Biochemist: The target is a DsrH family protein from Methanothrix: MGPVVFLVDSPPYSYERAFGALNAAAVCLPIGSAVALYADGVYLALADQRGHLAGLLYAYPEIDVFAHEPSMAERGLLSCDLLDRVEMLDDLEFVERIKSFRAMVVM

The starting minibinder is: HSIFELLEDFKIVVFSGKFMDLVFRYFEENPGDVDEDEIDDFVKSEEGSPFVDGEDAELVKYIINQLLPNFDSFFGAFLRRRLD

Computed backbone of the complex, before any changes:
Amino acid sequence: MGPVVFLVDSPPYSYERAFGALNAAAVCLPIGSAVALYADGVYLALADQRGHLAGLLYAYPEIDVFAHEPSMAERGLLSCDLLDRVEMLDDLEFVERIKSFRAMVVM
Amino acid sequence: HSIFELLEDFKIVVFSGKFMDLVFRYFEENPGDVDEDEIDDFVKSEEGSPFVDGEDAELVKYIINQLLPNFDSFFGAFLRRRLD
Repeated sequence: MGPVVFLVDSPPYSYERAFGALNAAAVCLPIGSAVALYADGVYLALADQRGHLAGLLYAYPEIDVFAHEPSMAERGLLSCDLLDRVEMLDDLEFVERIKSFRAMVVM
Repeated sequence: HSIFELLEDFKIVVFSGKFMDLVFRYFEENPGDVDEDEIDDFVKSEEGSPFVDGEDAELVKYIINQLLPNFDSFFGAFLRRRLD
């Protein structure tokens, strides 16, 4: 059944999809879960405490989180102040990490 | 950069907005009091089965079963915020 990784790839225009995915990852912790930040989802890795996006990950400290580094680079985020807990991975590392799970869930 | 070409043979389970809306409507009257047989009936039903690959059925049922008791806290806020 698990472990499973939840892909967060939705833009920050609305917190609903990212919030839903994080909640789903939390209820799946008993079977093993993690969150993969991809495309527009990588904005959740920013350490900006005044932004709505940074606050979401603070609500779920127990969930392992990793981010797609090329998505960060494409958005100019590599020079930004980033959350230490988020592990940044290149294309191959990101895919290999996802494949260490039984399945990827996309919400 | 698209990772999906590198994930071609990997299991991907999609909980689309359309599917979640269907789950919400199907169990709307008693989301916190749904048993596993009712979830199994939904996943096998004409309405639910197009969204569920048979290989994924146990994972999909597990996720639905965990989410329904917390329906108002997880999805009420989610759905209400879509209207902003």

Structural biologist: All structures and effects on binding here come from prediction, not from laboratory measurement.

Biochemist: What do I3W and L59M do to the binder?

Structural biologist: They are predicted to destabilize the complex severely. In helix 1, I3 lies against target Y38, H68, F94 and V95. Tryptophan also reaches I98 but loses a backbone hydrogen bond to Y38, and binder F4 and L7 lose contacts, suggesting that its bulk displaces them. In helix 4, residue 59 keeps target V4 but trades M1 for A103.

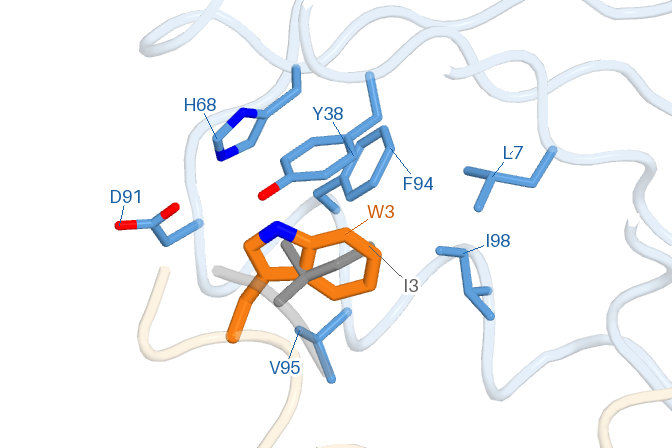
Binder I3W, with the old side chain gray, the new one orange, and target residues including Y38, F94 and I98 blue. Throughout, dashed lines are the polar contacts of just the one model drawn; the text goes by what most predictions agree on, which may be fewer bonds.

Biochemist: What about I3M with V13T?

Structural biologist: Computed binding goes down sharply. V13, in the binder's strand, forms backbone hydrogen bonds with target M104 and V106. Threonine makes that position more polar, while methionine replaces branched I3 with a flexible chain. The mutant cannot be placed reliably, so its contacts offer no explanation.

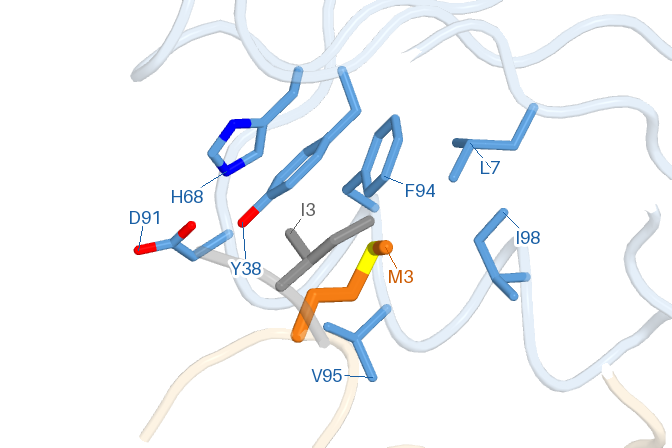
Binder I3M beside target Y38, H68, F94 and V95.

Biochemist: And I3V with F74Y?

Structural biologist: That pair is predicted to be neutral. The shorter valine loses target H68 and V95 but retains F94 and Y38, including the hydrogen bond. In helix 5, the ring at 74 moves from target N23 to F19. The starting sequence remains the working design.

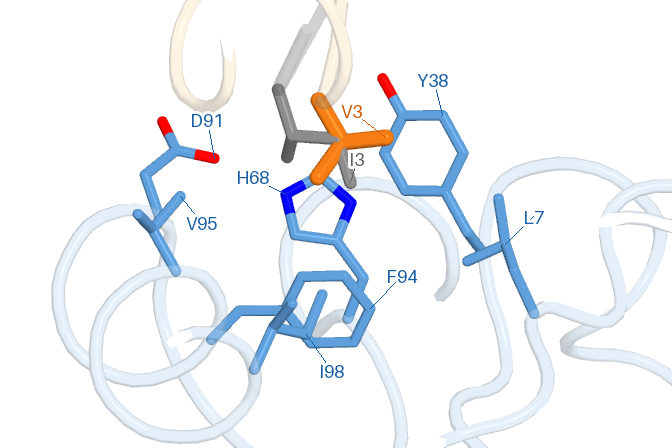
Binder I3V near target Y38, H68, F94 and V95.

Biochemist: Suppose I3V comes with R82K instead?

Structural biologist: Again, computed binding is about the same, and neither substitution is kept. Valine holds target Y38, H68 and F94, while binder F4 picks up target Y38 and M104. Loop residue 82 has no lasting contact in either form. Position 3 seems to tolerate a smaller branched side chain.

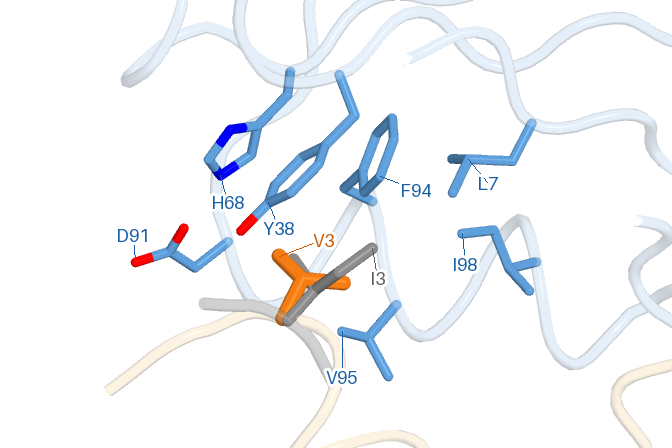
Binder I3V among target Y38, H68, F94 and I98.

Biochemist: How does the mutant with V13W and L59M fare?

Structural biologist: It is predicted to bind much worse. W13 preserves the backbone pairing and adds target A103 and V105, while M59 adds G2 and R102. However, binder L7 loses target M104, and binder F15 loses M107. The new side chains may gain their contacts at the expense of packing on either side of the strand.

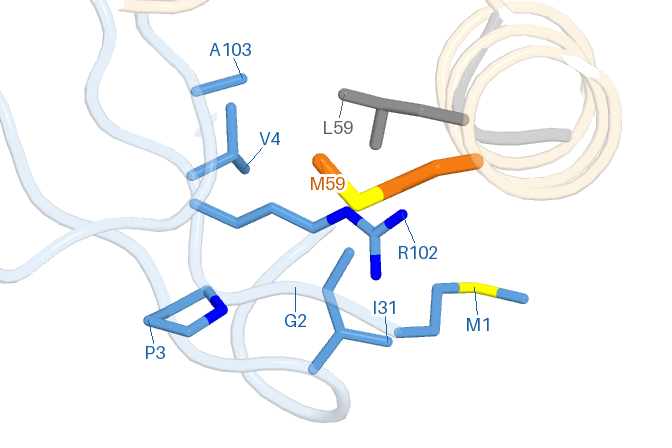
Binder L59M with target M1, G2, V4 and R102.

Biochemist: What happens with F10N and R81K?

Structural biologist: There is a clear predicted loss. F10, in the loop before the strand, nestles among target I98, K99, F101, R102, A103 and M104. Small, polar asparagine retains only K99, and the binder shifts, plausibly for lack of an aromatic anchor. Loop residue 81 also loses target E16, which may contribute.

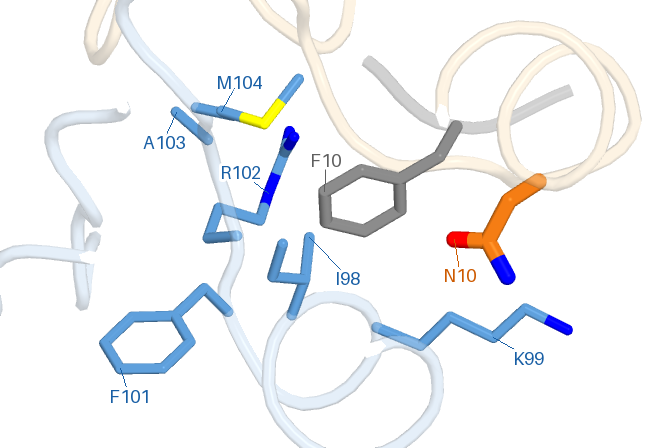
Binder F10N beside target I98, K99, F101 and M104.

Biochemist: And L6I together with F15Y?

Structural biologist: They are predicted to be strongly deleterious. L6, in helix 1, rests on target V95, and F15, just past the strand, on V105 and M107. Branching near the backbone could strain the helix, and a hydroxyl may suit that nonpolar patch poorly, but without a dependable arrangement of the mutant complex, both are guesses.

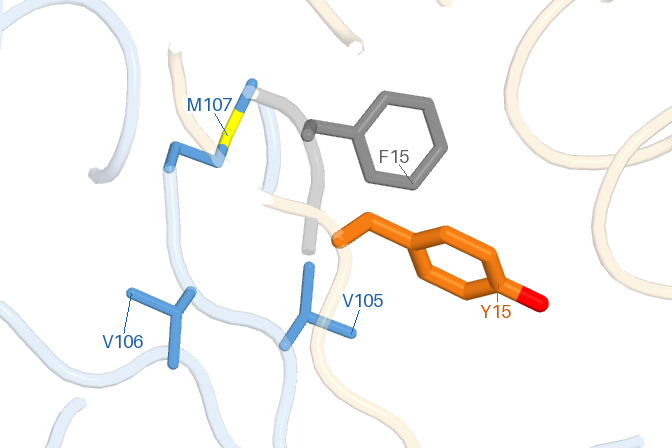
Binder F15Y, overlaid on the working design's pose, with target V105, V106 and M107.

Biochemist: What comes of L67M and G76D?

Structural biologist: Computed binding goes up, and this mutant becomes the working design. In helix 4, L67 grazes target A24, whereas methionine brushes M107. In helix 5, G76 has no steady partner, and aspartate only skims target E16. Such faint contacts explain little. The benefit may be indirect, since binder M20 now meets target M107 and binder F74 meets A24.

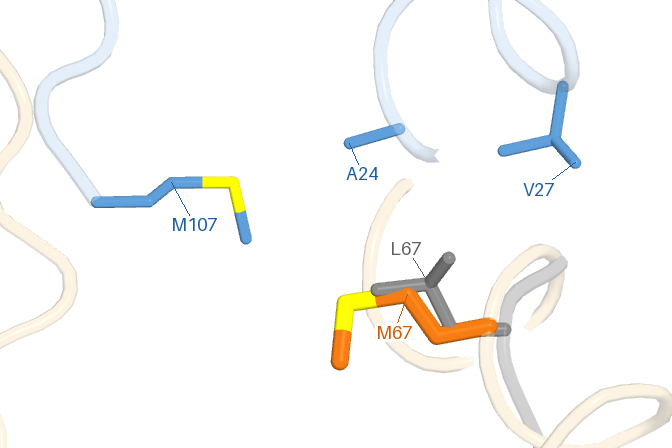
Binder L67M near target A24, V27 and M107.

Biochemist: On that background, what do F10N and P50K do?

Structural biologist: They are predicted to destabilize the complex greatly. N10 hydrogen-bonds to target K99 but gives up the ring's other partners, and the binder changes position. Loop residue 50 makes no consistent contact before or after, so the missing ring is the likelier cause.

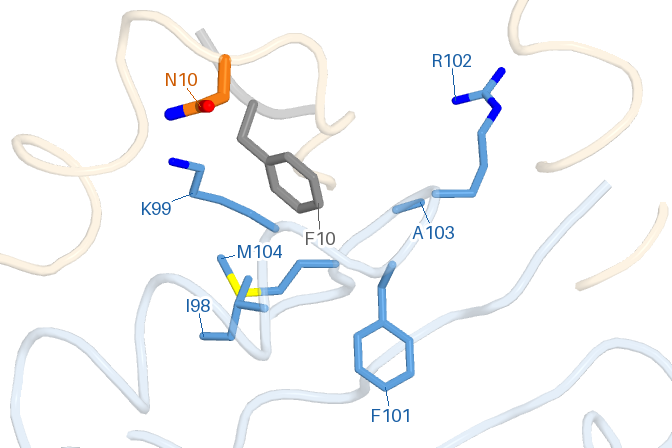
Binder F10N with target K99, F101, R102 and A103.

Biochemist: What if F10N is paired with Q66R?

Structural biologist: The predicted loss is large. In helix 4, arginine keeps glutamine's contact with target V27 and adds a hydrogen bond to its backbone. But N10 touches only target K99, the binder shifts, and binder H1 and L6 lose their backbone hydrogen bonds to target Y38 and K99.

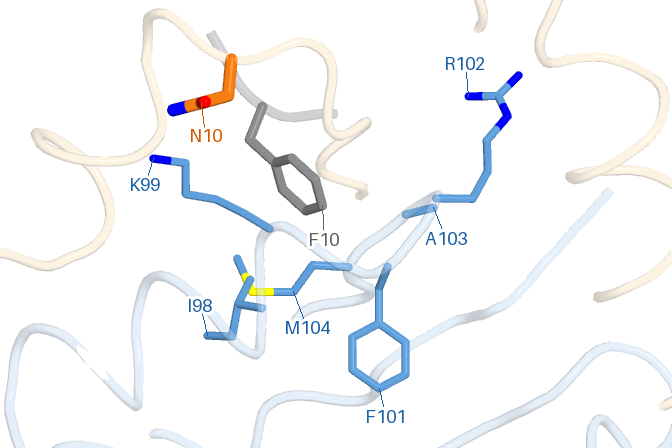
Binder F10N near target I98, K99 and M104.

Biochemist: And F10N with S73L?

Structural biologist: This mutant is also predicted to bind far worse. In helix 5, leucine settles against target F19 and N23, which serine hardly reaches. Yet N10 again holds only target K99. The binder moves in each mutant containing F10N, whatever accompanies it, which suggests that the phenylalanine sets its position.

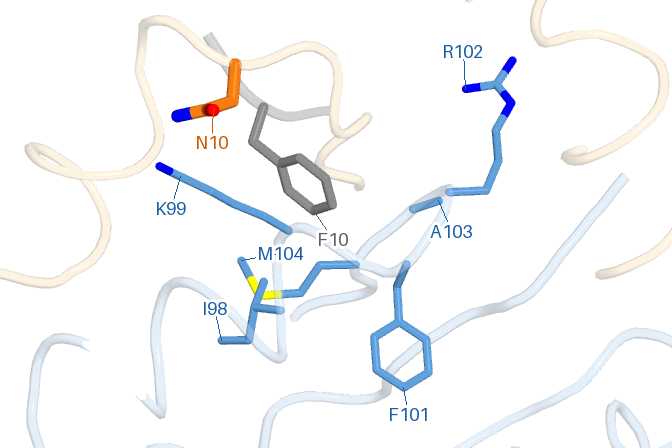
Binder F10N among target K99, F101, A103 and M104.

Biochemist: How about V14M with Q66R?

Structural biologist: Together they are predicted to stabilize the complex, and both enter the working design. In the strand, V14 scarcely reaches target V106, while the longer methionine rests against it. R66 again adds a hydrogen bond to the backbone of target V27. Fuller nonpolar packing and the longer hydrogen bond donor could each help, but their contributions cannot be separated.

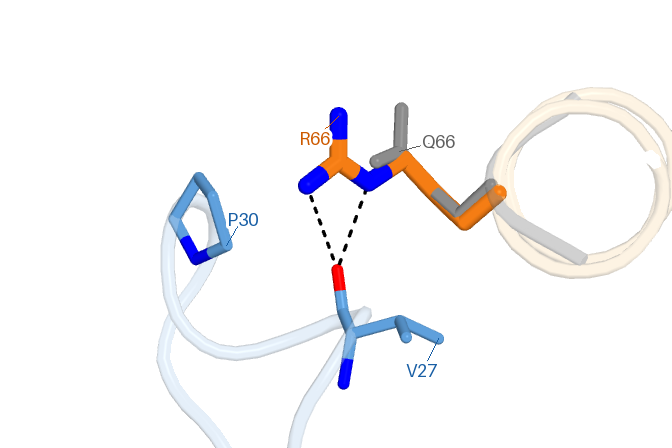
Binder Q66R beside target V27 and P30.

Biochemist: What follows from I12M and S73E?

Structural biologist: Computed binding drops steeply. Strand residue 12 keeps target M104 and adds V106, while E73 loses serine's light touch on target F19 and N23. Elsewhere, binder M67 leaves target M107 and binder F78 leaves R17. The new charge may unsettle helices 4 and 5, or the strand may miss its branched isoleucine.

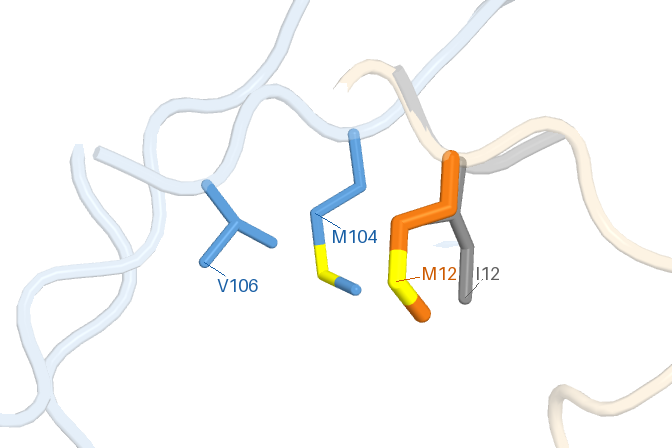
Binder I12M with target M104 and V106.

Biochemist: And L6R with F78Y?

Structural biologist: That brings a large predicted loss. R6 forms a salt bridge with target D91 but gives up leucine's contact with V95 and its backbone hydrogen bond to K99. In helix 5, F78 lies across target R17, G20 and M107, whereas tyrosine finds no stable partner. Perhaps the hydroxyl does not fit there, and a salt bridge cannot repay the lost packing.

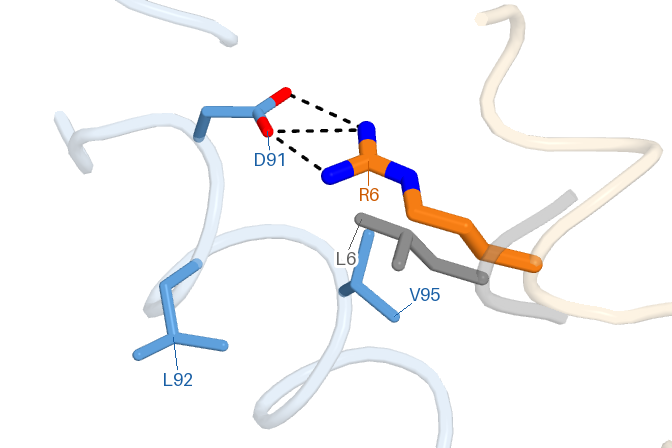
Binder L6R near target D91, L92 and V95.

Biochemist: What about L6R with M14E?

Structural biologist: The pair is predicted to be highly deleterious. Here R6 bridges to target D91 while retaining V95 and K99, but charged E14 largely withdraws from nonpolar target V106. In both L6R mutants, binder H1, I3 and L7 lose interactions with target Y38, H68 and V95, respectively, so arginine may pull helix 1 out of place.

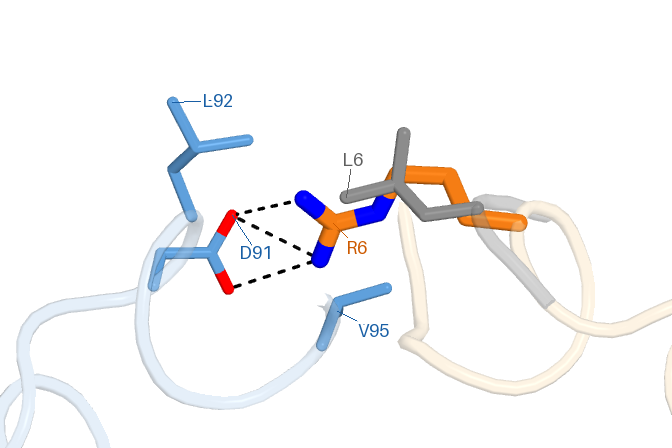
Binder L6R alongside target D91, L92 and V95.

Biochemist: And L7W with F74T?

Structural biologist: Computed binding falls a long way. Binder L7, in helix 1, fits among target V95, I98, K99 and M104, while binder F74 covers N23, A24 and V27. Tryptophan could overfill the first site and threonine underfill the second, but the mutant's placement is too uncertain to tell.

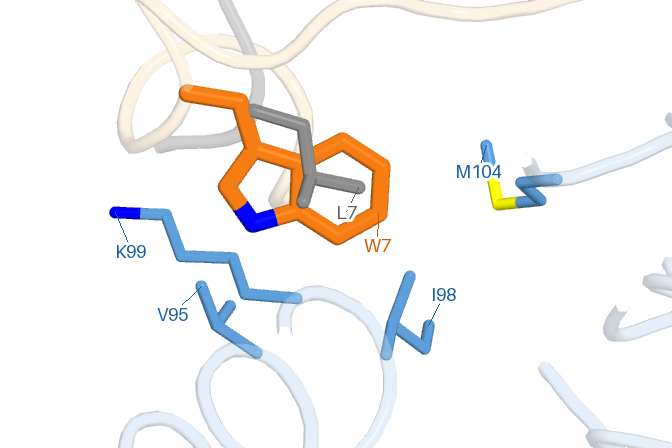
Binder L7W among target V95, I98, K99 and M104.

Biochemist: Which design comes out best overall?

Structural biologist: The one carrying V14M, Q66R, L67M and G76D, which is predicted to bind better than the start and has a confidently modelled interface: HSIFELLEDFKIVMFSGKFMDLVFRYFEENPGDVDEDEIDDFVKSEEGSPFVDGEDAELVKYIINRMLPNFDSFFDAFLRRRLD

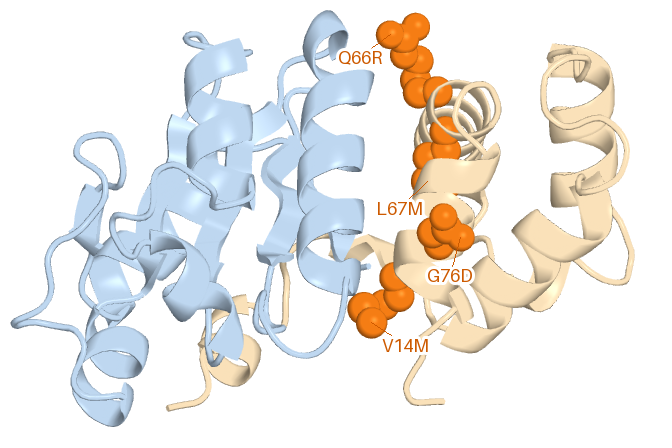
The final complex, with the target pale blue, the binder pale orange, and side chains that differ from the start as orange spheres.

Biochemist: So what does this target want from a binder?

Structural biologist: The predictions favor a strand paired with the backbone of target M104 and V106, flanked by closely fitted nonpolar side chains. On the binder, that means isoleucine or valine at 3, leucines at 6 and 7, and phenylalanine at 10, facing the surface from target F94 to M104. Along the strand, they favor I12, V13 and the longer M14, followed by F15. From the later helices, they favor R66 reaching the backbone of target V27, M67 and F78 near target M107, and an aromatic ring at 74.

The predictions disfavor asparagine at 10 most consistently, along with mutants bearing tryptophan at 3, 7 or 13, methionine at 59, or a charge at 6, 14 or 73. Because the substitutions come in pairs, each individual preference is an inference. Overall, new contacts appear to help only when the existing nonpolar packing stays in place.